A binder for this site on the ABM domain-containing protein faces a mixed surface. Charged side chains lie beside hydrophobic ones along a helical stretch, and a neighbouring strand exposes polar backbone groups. The chemical problem is to cover that surface while compensating for the water its polar groups lose.

Target sequence: MMAAPAAITVVARWQALPGRTADVLVLAAALRRQSLAEPGCLGYEVFREVDDPATILLLERYRDPVAVEAHRASPHYRELLVERILPLLAQRQVELLRA

The starting design is a helical minibinder of 94 residues: NNAEEVGRWGLSGEDVLDVVRALIPRLSKDPRHRRAARRIKRAYERLSGDPERLAQAVVRVLESIPPGQRSPVVQGMLEILQRYVAIQEARRRQ

The two are predicted to dock like this:
């Protein structure tokens, strides 16, 4: 195993509770802005599914696994994702892809 | 071939751990809920490896707080944990 860190792509799929998609998107925009300020965050994009307005896809890129851990330990992850976004979701799936 | 982790469609054990870790400082800031916060912290220390049991324990503590004393954030986190427990119970019956 090479010791050099590899970029991490995170693909997350969220299903908002009925009637809550707009609230989730406002919070996701705030989370995106603060995540992009992290030294290890290389990208953070948020998309809506074209035919299912309650489905939101997130494409996140991080410099290495340590950057992912820093993201999950950040105040904005806790304050926006855990405390405000998760209660508005019916379902959440997350996949990490390493180069 | 580089996909190393796939989260389940639905709430995960990691979501439970994130929720419980967020609950502790929020409850600790309210003097009325210091005991609840300590009970939840102890549950986390003992049960972080068993998210279903952890969720069940934390739900019981939060339900002991009168509804009028639960902030909207705490109430939302209670509902997340209740949903997780219900999903796990349903999975065991299949």

All structures and changes in binding described here come from computation, not experiment. Every replacement is made in the binder, and each candidate is compared with the current lead, initially the starting design.

## Position 11

Replacing L with F at position 11, in the loop after helix 1, is predicted to strengthen binding. Leucine makes no lasting contact, whereas phenylalanine rests against target L89 and A90, probably because its ring reaches farther. F11 is carried forward.

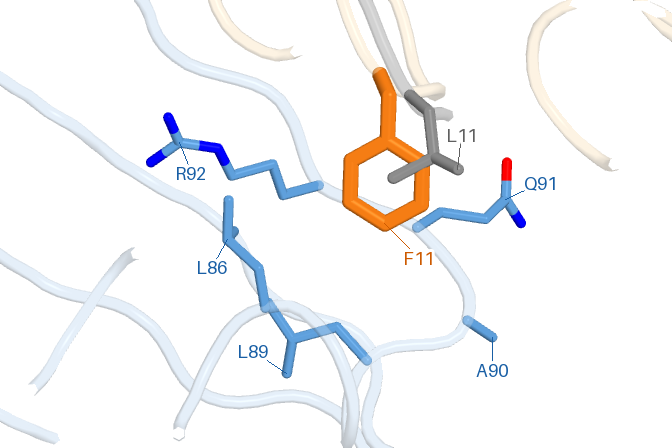
L to F at position 11, with the old side chain gray, the new one orange, and target residues including L89 and A90 blue. Only one of the repeated predictions is pictured each time, with dashes for its possible hydrogen bonds; the description keeps to bonds found in a majority of the models.

## Position 18

D to W at position 18, in helix 2, gives a large predicted loss. Aspartate lies against target V82, where an indole may be too bulky, but the candidate cannot be placed reliably enough to tell.

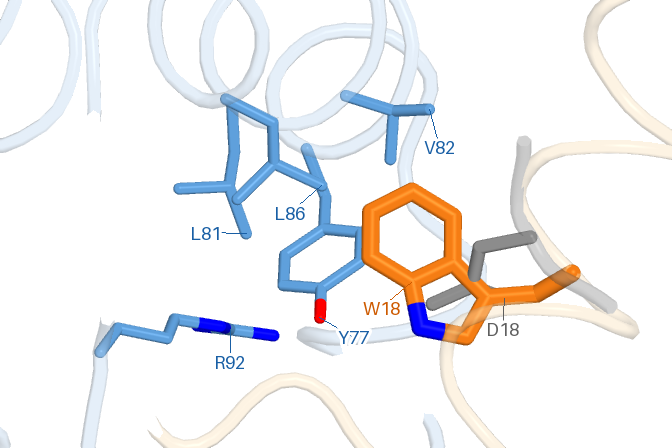
D to W at position 18, laid onto the earlier pose near target Y77 and V82.

## Positions 8 and 83

With R to E at position 8 (helix 1) and R to M at position 83 (helix 5), the candidate is predicted to bind far more weakly. Binder R8 only grazes the target, while R83 hydrogen-bonds to the backbone of target L89 and A90. Methionine cannot donate such bonds, but paired replacements and an uncertain pose leave the cause open.

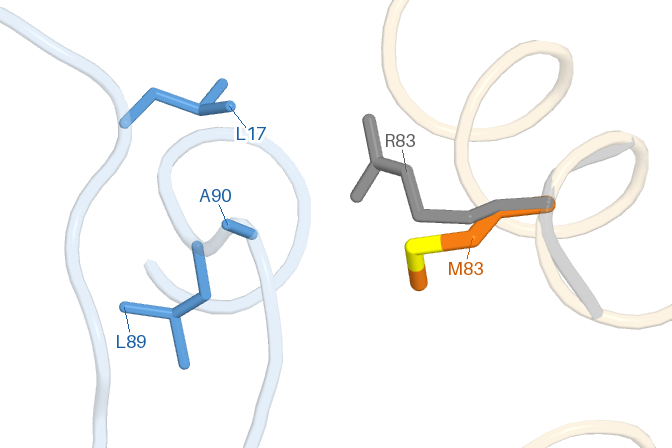
R to M at position 83, laid onto the earlier pose near target L89 and A90.

## Positions 11 and 14

F to Y at position 11, with E to K at position 14 in helix 2, is predicted to weaken binding. Tyrosine trades the ring's packing for a hydrogen bond to the backbone of target L89. Lysine turns a salt bridge with target R72 into a meeting of positive charges. Either could be responsible.

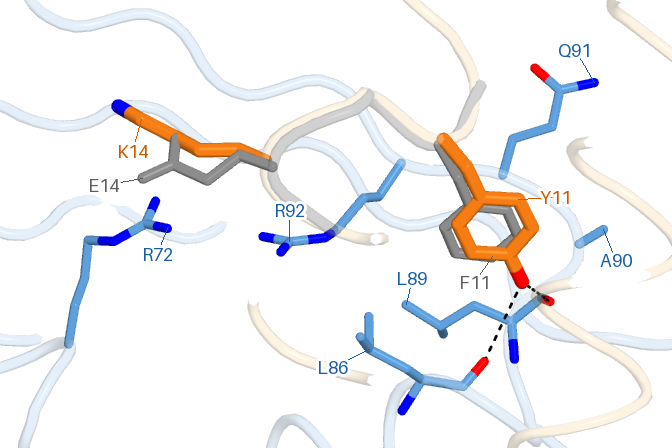
F to Y at position 11 and E to K at position 14, with target R72, L89 and A90.

## Position 3

A to M at position 3, in helix 1, leaves predicted binding about the same. Both side chains merely brush target L97, so the extra length seems to add little. The current lead keeps A3.

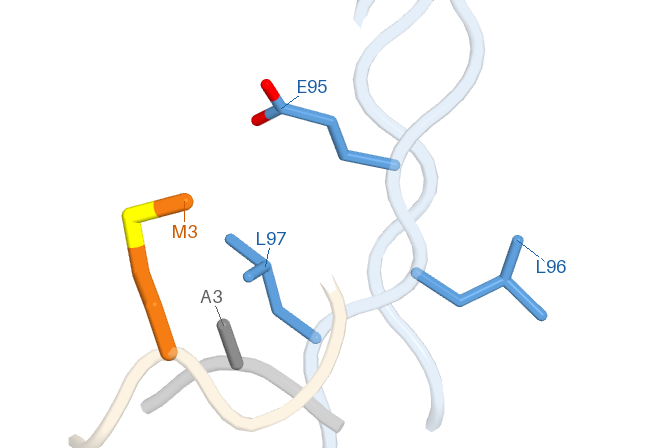
A to M at position 3, beside target E95, L96 and L97.

## Positions 4 and 5

A large predicted loss follows E to H at both positions 4 and 5, in helix 1. The glutamates form backbone hydrogen bonds with target L96, and binder E4 makes a salt bridge with target R98. Losing that charge pair may matter, although the candidate has no dependable pose to inspect.

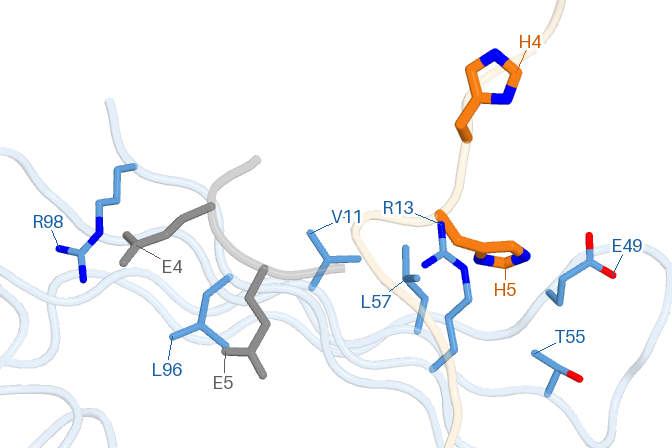
E to H at positions 4 and 5, laid onto the earlier pose near target L96 and R98.

## Positions 8 and 83 again

R to T at position 8 and R to D at position 83 are together predicted to weaken binding. Neither new residue holds a contact, so the bonds to the backbone of target L89 and A90 disappear. Binder E4 also loses its salt bridge to target R98, and binder G10 its backbone bond to target R92, suggesting a wider disturbance.

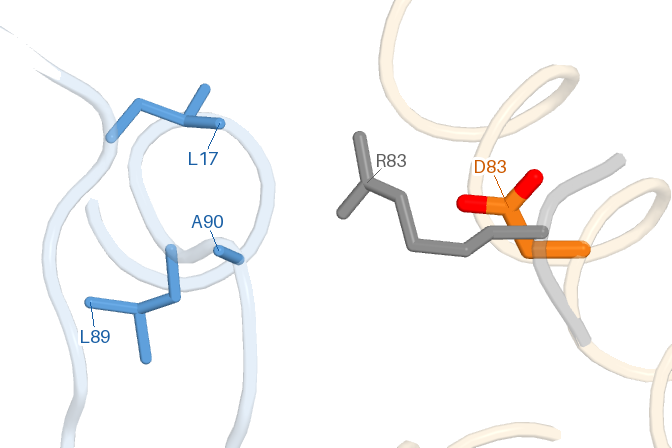
R to D at position 83, with target L17, L89 and A90.

## Valine at position 11

With F to V at position 11, the candidate is predicted to bind much more weakly. Its placement is uncertain, but valine is plausibly too short to reproduce the ring's contact with target L89 and A90.

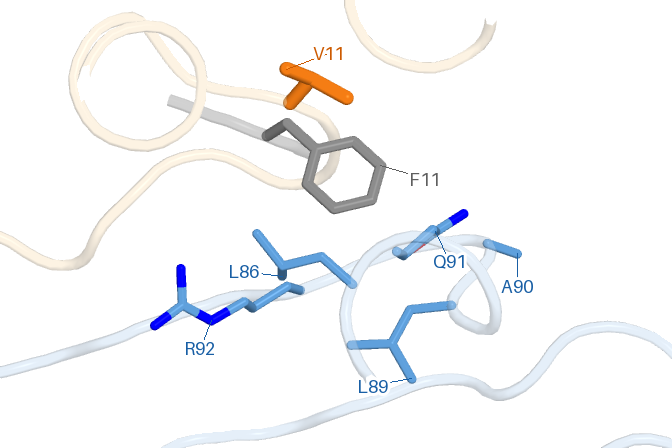
F to V at position 11, with target L86, L89 and A90.

## Methionine at position 11

F to M at position 11 brings a predicted loss. Methionine only skims target L86 and L89, and binder E4 and W9 lose contacts too. A flexible chain seems a poor substitute for the flat ring.

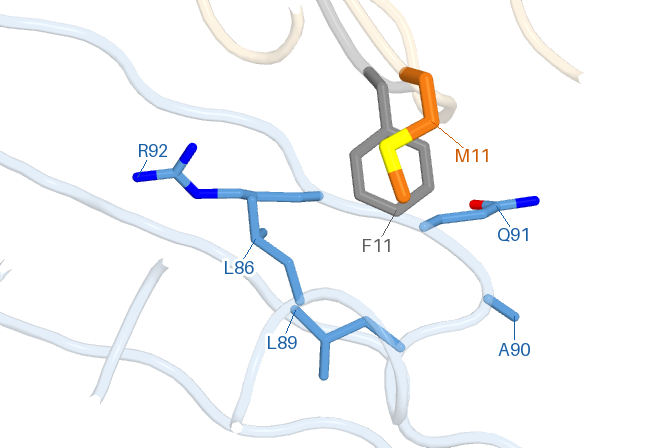
F to M at position 11, near target L86, L89 and A90.

## Positions 25 and 73

Combining P to H at position 25 (helix 2) with V to R at position 73 (helix 5) produces a large predicted gain. Where proline has no stable contact, histidine lies against target R78 and hydrogen-bonds to it. Arginine keeps valine's contact with target E83, adds a salt bridge to it, and touches target R84 despite their like charges. Removing a helical proline may also help. The contributions cannot be separated, and both replacements enter the current lead.

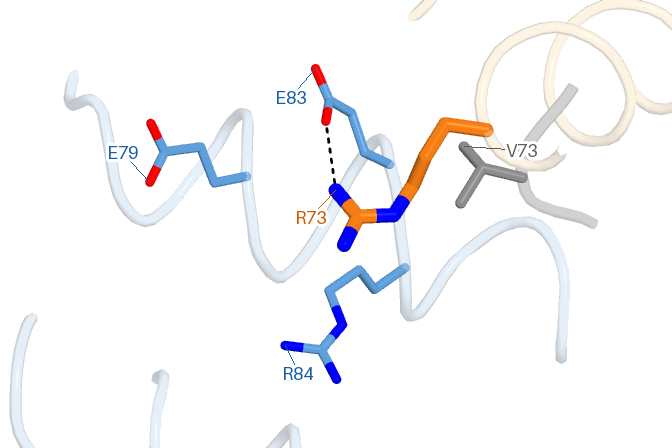
V to R at position 73, with target E79, E83 and R84.

## Position 5

E to I at position 5 is predicted to weaken binding. In the current lead, glutamate sits against target L96, whereas isoleucine only grazes target E95. Greater hydrophobicity does not ensure closer packing.

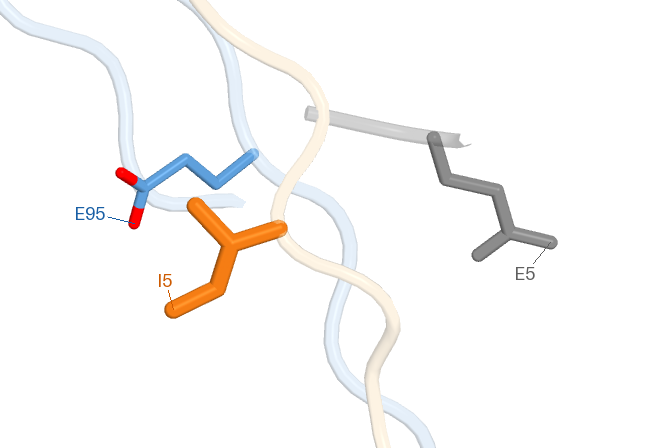
E to I at position 5 near target E95, with the old binder laid onto the new pose.

## Positions 10 and 14

The candidate with G to L at position 10, in the loop, and E to D at position 14 is predicted to bind more weakly. Leucine touches target Q91, but glycine's backbone hydrogen bond to target R92 is lost. Both acids at position 14 scarcely reach target R72. The loop may need glycine's conformational freedom, though this pair does not isolate that effect.

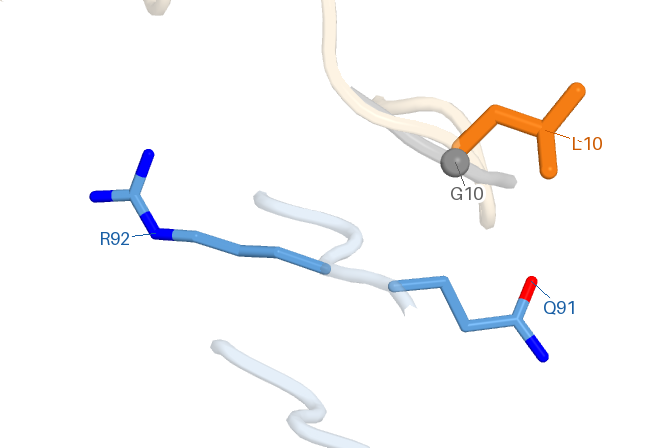
G to L at position 10, beside target Q91 and R92.

## Glutamate at position 18

Predicted binding is essentially unchanged by D to E at position 18. Both acids touch and hydrogen-bond to target Y77. Glutamate adds a salt bridge with target R92, perhaps offset by altered packing at binder W9 and V19. The current lead retains D18.

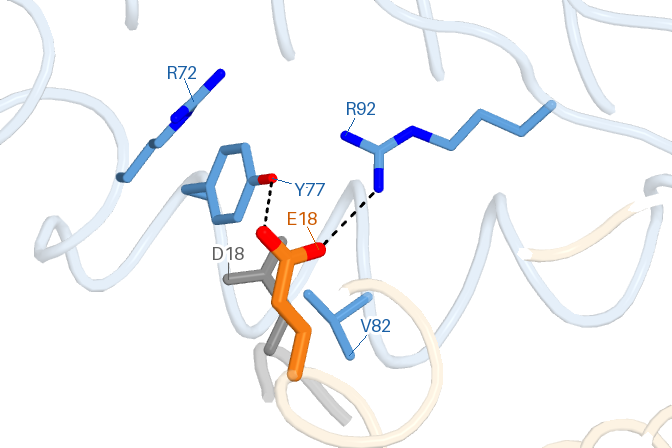
D to E at position 18, with target Y77, V82 and R92.

## Positions 11 and 14 again

F to M at position 11 with E to K at position 14 yields a predicted loss. The ring's contact with target L89 vanishes, while position 14 stays at the fringe of target R72. This agrees with the result for methionine alone, leaving lysine's role unclear.

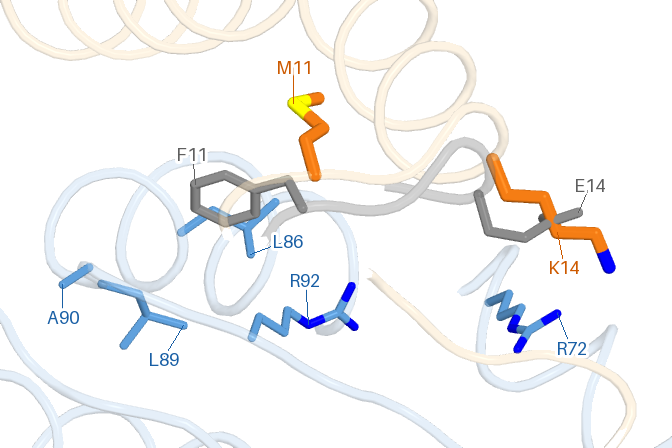
F to M at position 11 and E to K at position 14, with target R72 and L89.

## Position 73

R to W at position 73 is predicted to weaken binding. Tryptophan hydrogen-bonds to the backbone of target E83 but gives up the salt bridge, and binder D18 loses hold of target Y77. Charge pairing appears more useful here than aromatic bulk.

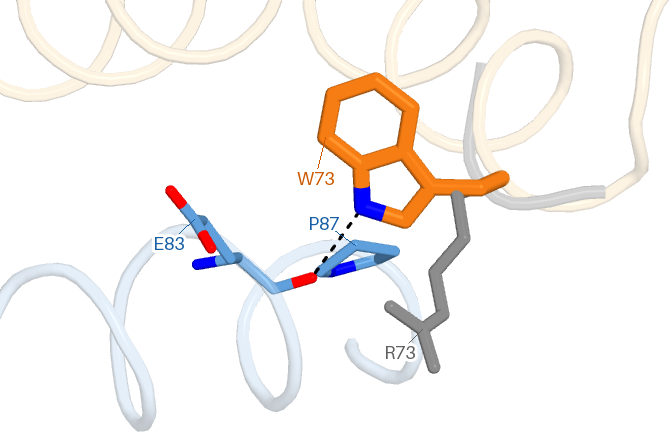
R to W at position 73 near target E83 and P87, with the old binder laid onto the new pose.

## Leucine at position 18

A predicted loss accompanies D to L at position 18. Leucine fits against target Y77 and V82 but cannot accept the tyrosine's hydrogen bond, suggesting that packing alone does not replace the carboxylate.

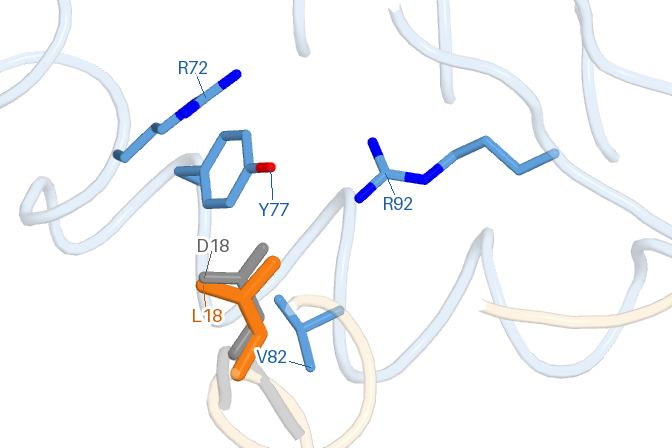
D to L at position 18, with target Y77 and V82.

## Position 77

With M to I at position 77, in helix 5, the candidate is predicted to bind far more weakly. Methionine reaches target E83, while isoleucine makes no persistent contact. Its shorter, branched chain may fit poorly, but the lost contact hardly explains so large an effect.

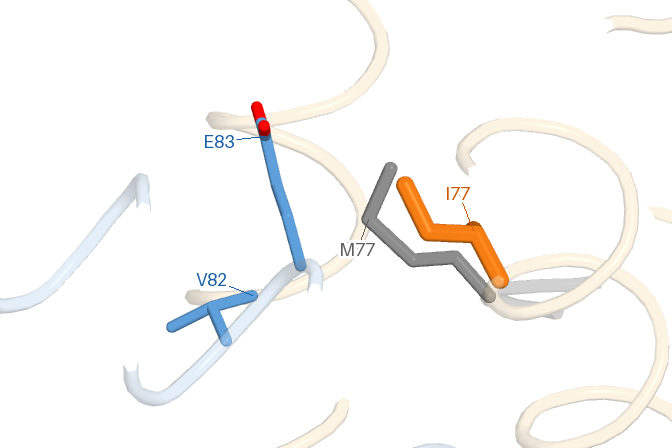
M to I at position 77, beside target V82 and E83.

## Tryptophan at position 18 again

D to W at position 18, now made in the updated lead, again gives a large predicted loss. The indole lies across target R72, A73 and Y77 without aspartate's hydrogen bond to that tyrosine. Broader contact apparently cannot compensate for removing the acid.

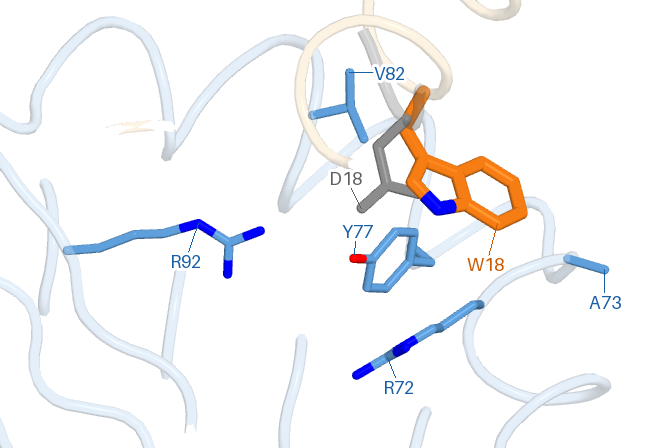
D to W at position 18, with target R72, A73 and Y77.

## Position 9

W to R at position 9, in helix 1, is predicted to strengthen binding. Tryptophan lies against target R13 and Q91, and arginine against target Q91 and Q93. A flexible polar chain may suit these glutamines better, although no new hydrogen bond appears. R9 is carried forward.

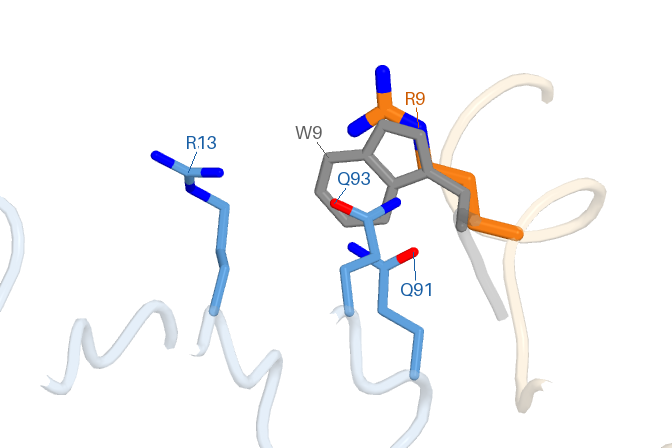
W to R at position 9, with target R13, Q91 and Q93.

## What the predictions favor

The best candidate carries R9, F11, H25 and R73. It has a confidently modelled interface and is predicted to bind far more tightly than the starting design.

Its sequence: NNAEEVGRRGFSGEDVLDVVRALIHRLSKDPRHRRAARRIKRAYERLSGDPERLAQAVVRVLESIPPGQRSPRVQGMLEILQRYVAIQEARRRQ

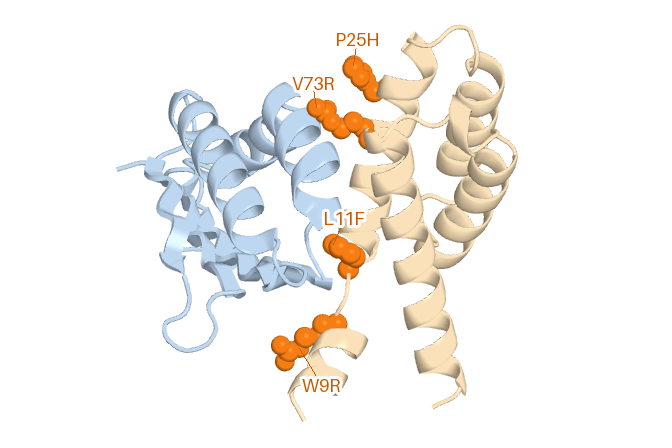
The whole final complex, with the target pale blue, the binder pale orange, and side chains that differ from the start as orange spheres.

Along the target's strand and adjoining hydrophobic patch, the predictions favor arginine over tryptophan at binder position 9, and phenylalanine at 11 against target L86, L89 and R92. Between them, glycine supplies a backbone hydrogen bond. In helix 2, they favor an acid at 18, either D or E, to hydrogen-bond with target Y77. Binder E14 and D15 pair with target R72 and R92 in the final model, while binder H25 engages target R78.

In helix 5, the preferred side chains are arginine at 73 and methionine at 77, both meeting target E83, and arginine at binder position 83 to reach the backbone of target L89. Support for binder G10, E14, H25 and R83 comes only from paired replacements, and D15 is untested. The predictions argue against aliphatic side chains at 11, hydrophobic ones at 18, isoleucine at 5 or 77, tryptophan at 73, and exchanging both glutamates at 4 and 5 for histidine.